The binder, an antibody Fv, covers a patch of strands and loops on a DUF2188 domain-containing protein. This surface mixes hydrophobic and aromatic side chains with acidic and basic ones.

Target sequence: MKEFSVVPNKDSSAWMVKVEDVSPVHSYNNKMEAIEKAKELAKEDQPSKISLYDGNHELEEVITV

Starting design: VH: DVQLQESGPGLVKPSQSLSLTCSVTGYSITSFYNWSWIRQFPGNKLEWMGYISYSGNTYFNPSLKSRFSITRDTSKNQFFLKLNSVTTEDTATYYCTRSTKFFRFFSFWGQGTSVTVSS VL: DIQLTQTTSSLSASLGDRVTISCRASQDIDDDLNWYQQKPDGTVKLLIYYADRLRSGVPSRFTASGSGRDYSLAISNLEQEDIATYFCQQSEEYPLTFGGGTKLEIK

The predicted pose of the binder on its target:
């Protein structure tokens, strides 16, 4: 199962989309844009999971696609 | 709410194996996180021992070499520590906890269980 | 392995005081430094992560700072419940390592 992650930097000024823990594939200033990109990538590579982090660097949600 | 609880024998004889269980409630150990064991020796020193990930991959502190393993029972939502050939130097309080792979801080800890290795 | 040194093993202070606990890493750890409180009964709680981020639910009288190799935890308006041992922990690289702890006692 392919894993995508939406991960903030320290101050949540940027949100990164990561694939299988490698270097960020895409970076956005807006969390929702990062989520939308992660969903787009996950749809093209099913079955997959999207792990969403919050601004406190805790796991917020895991979405199965 | 996530809770972790350690259980197992409090006394083990030298040269035997130590086995401990971490029972997890409020979150499935197969959903996410690295599920870790940490021990605290007399004198307060803490040692991270290793983890089993939500996908079942393991990684261990090199200091434990081949003596140490972590396994799990996903149907009971438990993970286990096994430490072979124990000596009195393995006397410690053992904690289970978890972290993410990106942010390796430990937000939830079990109560800890005291293990004495003595004849 | 990255060593963390807490040079002060114990502190005594009075209620209402401000204390500072230091932690020095053997190399630059890029703010990957966390702080824990261990109560006398052995229970452990995360206080601070990523050098200076306060965990939700932790009183604001706990603050932290630092960068590079040098980090500190400060506790203001000391309360009886702050009797504990405080540990730093680095998450820059495996194996994850802890400082030796600083025991805080209140007179």
């Amino acid at each position: 199962m392919k894993e995508f992650s939406v991960v903030p930097n320290k101050d949540s000024s940027a949100w990164m989309v990561k694939v299988e823990d490698v270097s960020p594939v895409h970076s956005y200033n807006n969390k929702m844009e990062a989520i939308e990109k992660a969903k787009e990538l996950a749809k093209e590579d099913q079955p997959s999971k999207i792990s969403l982090y919050d601004g406190n660097h805790e796991l917020e949600e895991v979405i199965t696609v | 709410d996530v809770q972790l609880q350690e259980s197992g024998p409090g006394l083990v004889k030298p040269s035997q194996s130590l086995s401990l269980t971490c029972s997890v409630t409020g979150y499935s150990i197969t959903s996410f996180y690295n599920w870790s064991w940490i021990r605290q020796f007399p004198g307060n020193k803490l040692e991270w021992m290793g983890y089993i990930s939500y996908s079942g991959n393991t990684y261990f502190n090199p200091s434990l070499k081949s003596r140490f393993s972590i396994t799990r029972d996903t149907s009971k939502n438990q993970f286990f520590l096994k430490l072979n050939s124990v000596t009195t130097e393995d006397t410690a309080t053992y904690y289970c906890t978890r972290s993410t792979k990106f942010f390796r801080f430990f937000s939830f800890w079990g109560q800890g269980t005291s293990v004495t290795v003595s004849s | 392995d990255i060593q963390l040194t807490q040079t002060t093993s114990s502190l005594s202070a009075s209620l209402g005081d401000r204390v500072t606990i230091s932690c020095r890493a053997s190399q630059d750890i890029d703010d990957d430094l966390n702080w824990y409180q261990q109560k006398p009964d052995g229970t452990v709680k995360l206080l601070i992560y990523y050098a200076d981020r306060l965990r939700s639910g932790v009183p604001s009288r706990f603050t932290a700072s630092g960068s590079g190799r040098d980090y500190s935890l400060a506790i203001s308006n000391l309360e009886q419940e702050d009797i504990a041992t405080y540990f730093c922990q680095q998450s820059e690289e495996y194996p994850l390592t802890f400082g030796g702890g600083t025991k805080l006692e209140i007179k």

All structures and outcomes here come from model predictions, and none from experiment. Numbering is sequential along each chain. Binder residues are marked heavy or light, and unmarked residues belong to the target. Each design is compared with the working design, the best one so far.

## Design 1: heavy 100

What does heavy T100W do in CDR-H3?

Prediction: It is expected to hurt, and the starting design stays. The threonine rests against target Y53, while the tryptophan variant cannot be placed reliably. The space may be too tight for such a large ring.

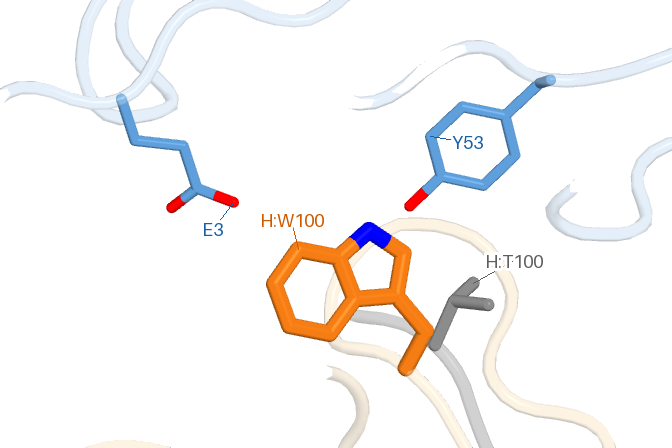
Heavy T100W is laid onto the earlier pose near target E3 and Y53, with the old side chain gray, the new one orange and target residues blue. Throughout, dashed lines are the polar contacts of just the one model drawn; only those that persist from model to model count as bonds in the text.

## Design 2: heavy 32

How does heavy F32G fare in CDR-H1?

Prediction: It is favored by the calculation and becomes the working design. The phenylalanine lies against target S51, Y53 and L59, whereas glycine only grazes L59 and V62. Nearby, heavy S53 takes over from heavy Y54 in hydrogen bonding to E3, and heavy Y54 reaches K49 and S51. Bonds from heavy S107 to E58 and light R53 to G55 drop out. Removing the ring may let the loops settle differently.

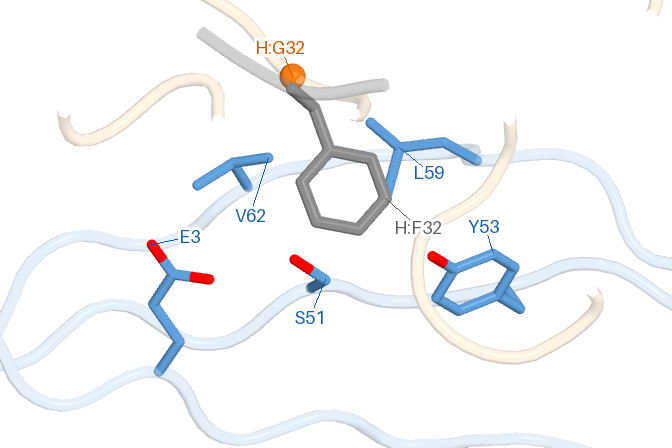
Heavy F32G is shown with target E3, S51, Y53, L59 and V62.

## Design 3: heavy 57

What follows from heavy N57S in CDR-H2?

Prediction: Predicted affinity is higher, and the replacement is kept. The asparagine hydrogen bonds to target E3 and the M1 backbone, but serine has no lasting contact. Heavy S53 and Y54 also lose contacts. In exchange, heavy Y33 bonds to the L59 backbone, and heavy K101 and F102 meet D21. Any benefit seems to be indirect.

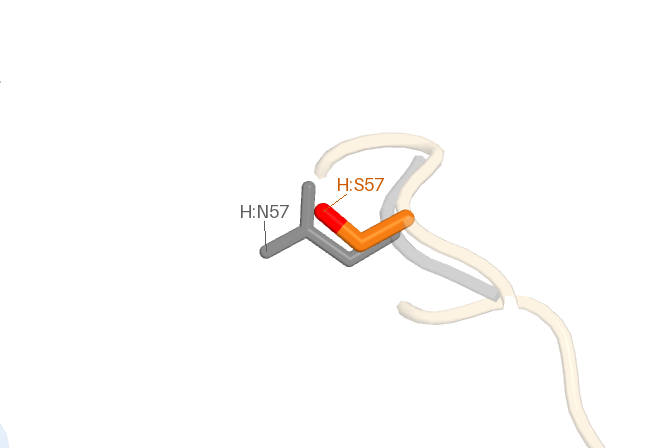
For heavy N57S, the old binder is laid onto the new pose, with no target residue close enough to draw.

## Design 4: heavy 33

What happens with heavy Y33L in CDR-H1?

Prediction: This design is predicted to bind far worse and is set aside. The tyrosine sits against target L59 and hydrogen bonds to its backbone and to E58. With leucine, the binder's placement is uncertain. Leucine is hydrophobic too, but lacks the ring and hydroxyl that probably suit this partly polar spot.

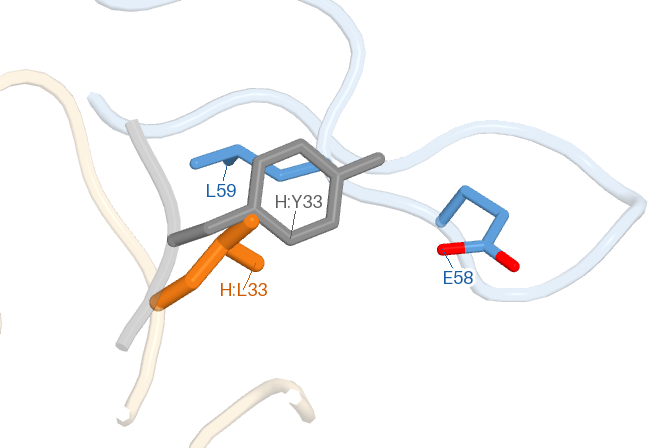
Heavy Y33L is shown with target E58 and L59.

## Design 5: heavy 54 and 107, light 53

How does heavy Y54V + heavy S107R + light R53Y compare?

Prediction: The calculation strongly disfavors it, so none is kept. Heavy V54 loses the tyrosine's hydrogen bond to target K49. Heavy R107 turns serine's hydrogen bond with E58 into a salt bridge, while heavy F105 loses touch with E58. Light Y53 keeps the backbone bond to K10, drops the one to G55 and leans on D11. No single replacement can be blamed.

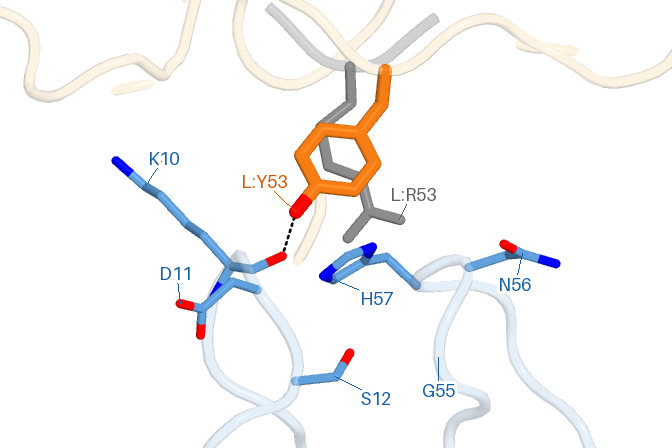
Light R53Y is shown with target K10, D11, S12, G55, N56 and H57.

## Design 6: heavy 107

What is the effect of heavy S107D in CDR-H3?

Prediction: It is expected to hurt greatly, and serine stays. Serine hydrogen bonds to target E58, whereas the aspartate variant yields no dependable model of the complex. Repulsion between the acidic side chains is a plausible cause.

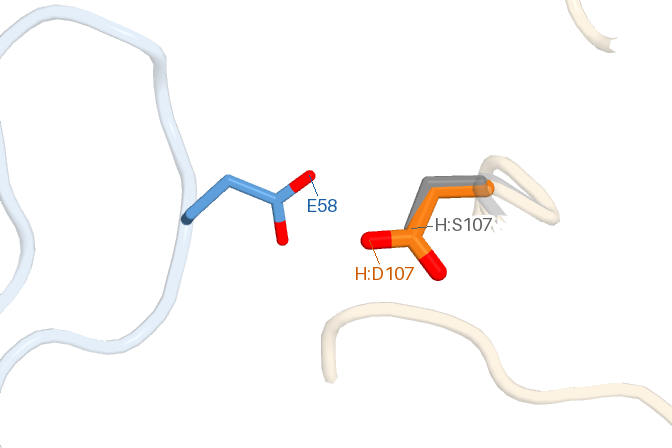
Heavy S107D is laid onto the earlier pose beside target E58.

## Design 7: light 49 and 53

What comes of light Y49H + light R53K?

Prediction: The pair is predicted to bind better and joins the working design. At framework position light 49, histidine keeps tyrosine's bond to the target N56 backbone and its contact with H57, and adds a hydrogen bond to H57. In CDR-L2, lysine gives up arginine's bonds to the K10 and G55 backbones, lying along K10 and forming a salt bridge with D11. Light R55 gains a salt bridge with E58. These polar pairings may explain the gain, but neither replacement is tested alone.

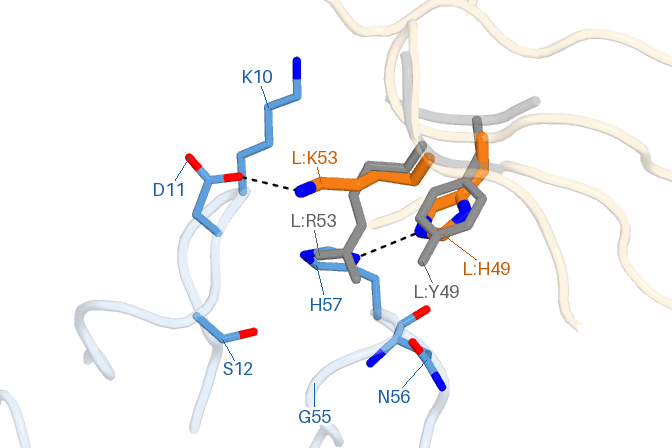
Light R53K and light Y49H are shown with target K10, D11, S12, G55, N56 and H57.

## Design 8: light 50

How does the calculation treat light Y50D in CDR-L2?

Prediction: Predicted affinity is much lower, so tyrosine remains. Its ring lies against target K10 and H57, and its backbone bonds to K10. Aspartate offers only a hydrogen bond to H57. K10 trades light D31 for light D30 and D32, and light H49 loses its bond to N56. A small acid apparently cannot replace the ring's broad surface.

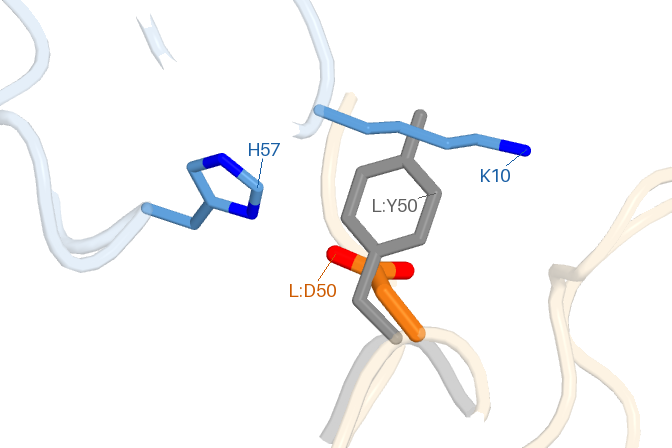
Light Y50D is shown with target K10 and H57.

## Design 9: heavy 105

What does heavy F105W change in CDR-H3?

Prediction: It is heavily disfavored by the calculation and is dropped. Phenylalanine touches target H57 and E58, but tryptophan keeps only H57, and light K53 loses its salt bridge with D11. The larger ring may fit poorly here.

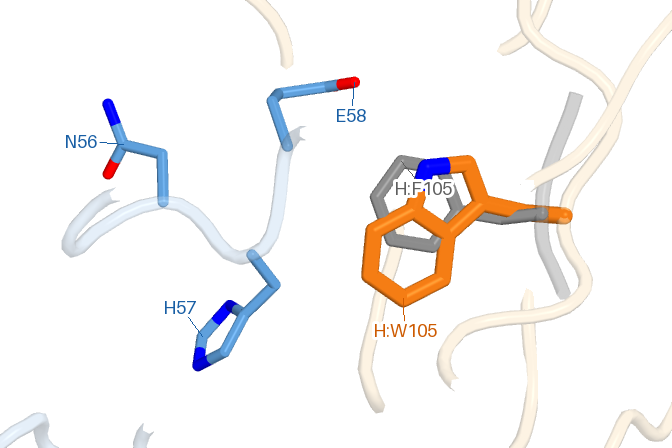
Heavy F105W is shown with target N56, H57 and E58.

## Design 10: heavy 107

How does heavy S107D fare now that the light chain has changed?

Prediction: Again it is expected to hurt badly, and it is not kept. This time the model places the aspartate close to target E58, setting like charges together where serine has a hydrogen bond. Heavy Y33 also loses its bond to E58, and light H49 its bond to H57. New bonds to E3 and Y53 do not appear to compensate, which supports the repulsion explanation.

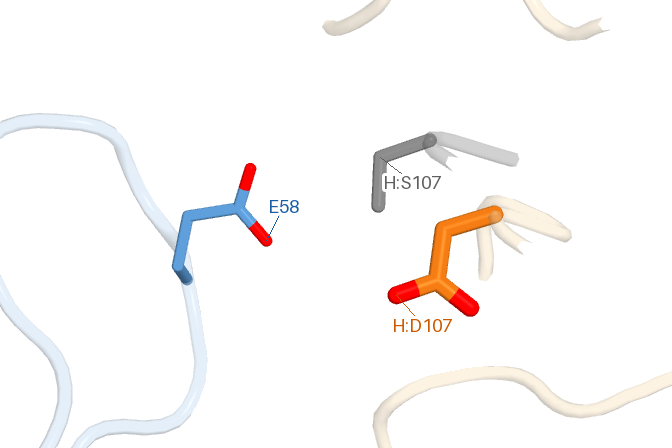
Heavy S107D is shown with target E58.

## Design 11: heavy 33 and 103

What results from heavy Y33N + heavy F103E?

Prediction: Predicted affinity falls sharply, and the working design stands. Heavy Y33 engages target E58 and L59, while heavy F103 nestles against V7, P8, Y53 and H57. The variant has no trustworthy placement. Asparagine may be too short and glutamate too polar, though their effects cannot be separated.

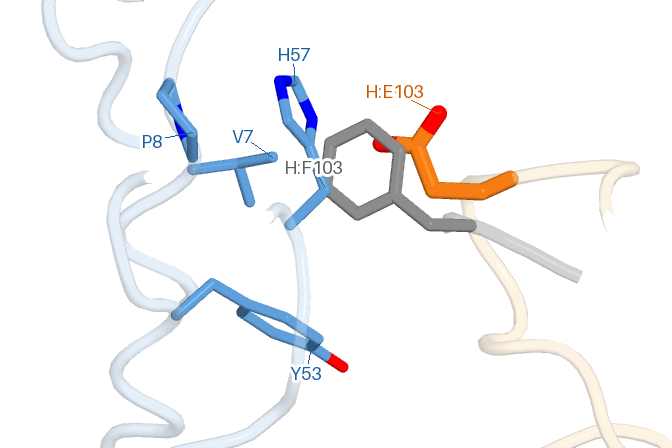
Heavy F103E is shown with target V7, P8, Y53 and H57.

## Design 12: light 51

What does light A51P do in CDR-L2?

Prediction: The design is predicted to bind much worse, so alanine stays. Alanine only brushes target K10, while proline presses against it. K10 gains salt bridges with light D30 and D32, but loses those with light D31 and D52 and its bond to the light Y50 backbone. Proline's rigid backbone may distort the loop around this lysine.

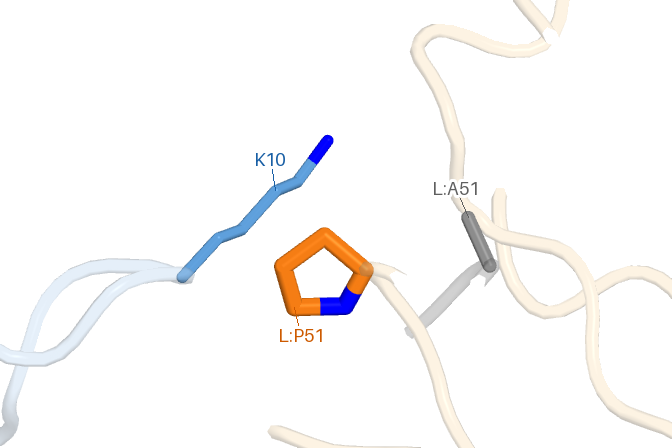
For light A51P, the old binder is laid onto the new pose near target K10.

## Design 13: heavy 31, 34 and 104

How does heavy S31M + heavy N34Y + heavy R104L compare?

Prediction: The set is expected to help and is carried forward. Methionine settles against target V62, which serine scarcely reaches. Heavy 34 and 104 make no persistent target contact before or after. Heavy Y54 gains contact with E3, heavy T100 with E58 and light H49 with N56. Hydrophobic contact at V62 is a plausible contributor, but the credit belongs to the set.

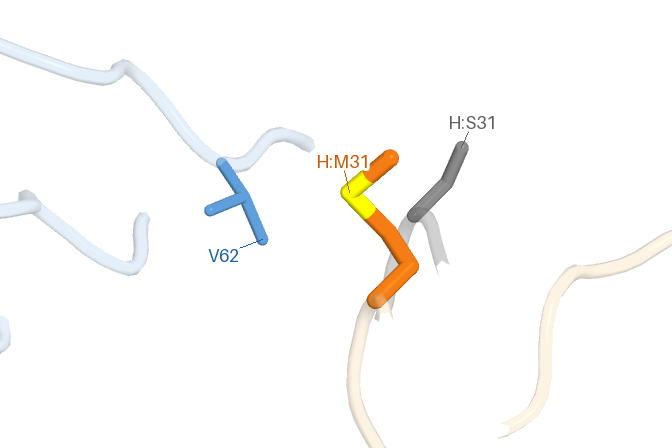
Heavy S31M is shown with target V62.

## Design 14: heavy 54, light 53

What follows from heavy Y54K + light K53A?

Prediction: The pair is strongly disfavored by the calculation and is discarded. Heavy K54 forms a salt bridge with target E3, replacing tyrosine's hydrogen bond and close packing. Light A53 loses lysine's contact with K10, and heavy Y33, T100 and F105 all lose hold of E58. The salt bridge seems not to offset these losses, and either replacement could be responsible.

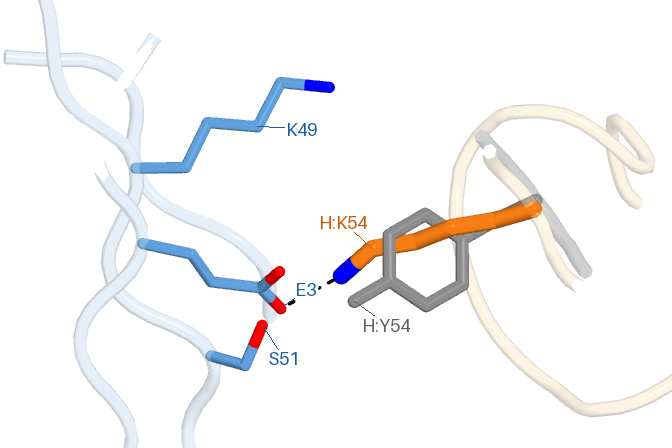
Heavy Y54K is shown with target E3, K49 and S51.

## Design 15: heavy 102, light 31

What happens with heavy F102G + light D31L?

Prediction: Predicted affinity is far lower, and neither is kept. Heavy F102 covers target S5, V7, K18 and Y53, and light D31 forms a salt bridge with K10. Without that ring and that charge, the model cannot position the binder reliably. Either loss may matter.

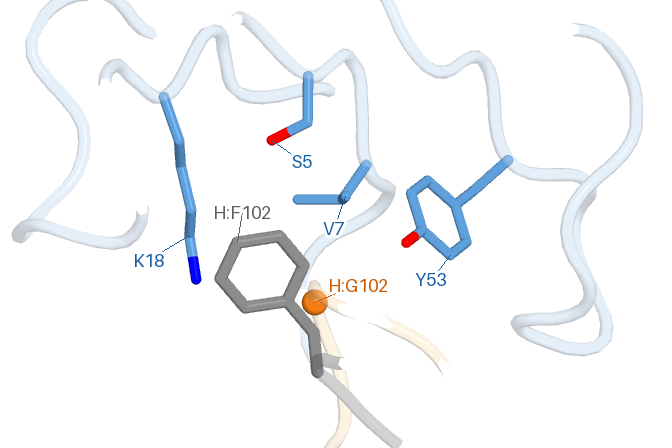
Heavy F102G is shown with target S5, V7, K18 and Y53.

## What the target wants

Design 13 is the best overall and is predicted to bind far better than the start. It carries heavy S31M + F32G + N34Y + N57S + R104L and light Y49H + R53K.

Final design: VH: DVQLQESGPGLVKPSQSLSLTCSVTGYSITMGYYWSWIRQFPGNKLEWMGYISYSGSTYFNPSLKSRFSITRDTSKNQFFLKLNSVTTEDTATYYCTRSTKFFLFFSFWGQGTSVTVSS VL: DIQLTQTTSSLSASLGDRVTISCRASQDIDDDLNWYQQKPDGTVKLLIHYADKLRSGVPSRFTASGSGRDYSLAISNLEQEDIATYFCQQSEEYPLTFGGGTKLEIK

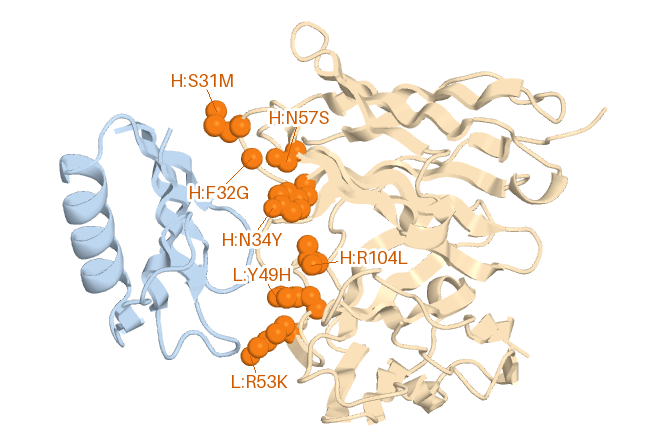
The whole final complex is shown with the target pale blue, the binder pale orange and side chains that differ from the start as orange spheres.

The predictions favor an aromatic center, with heavy F102 and F103 over target V7 and Y53, heavy F105 against H57 and E58, and heavy Y33 at E58 and L59. Compact heavy T100 fits beside Y53. At the edge, heavy M31 meets V62, and glycine is preferred to phenylalanine at heavy 32.

Around this center, the predictions favor complementary polar groups. Target K10 is held by acidic light D31 and D52 and flanked by light Y50 and K53. E58 pairs with heavy S107 and light R55, E3 with heavy K101 and Y54, and N56 and H57 with light H49. Several of these preferences rest only on modelled contacts or combined replacements.

The calculations argue against tryptophan at heavy 100 or 105, leucine at heavy 33, aspartate at heavy 107 or light 50, and proline at light 51. They also caution against trusting a new salt bridge when established contacts are lost along with it.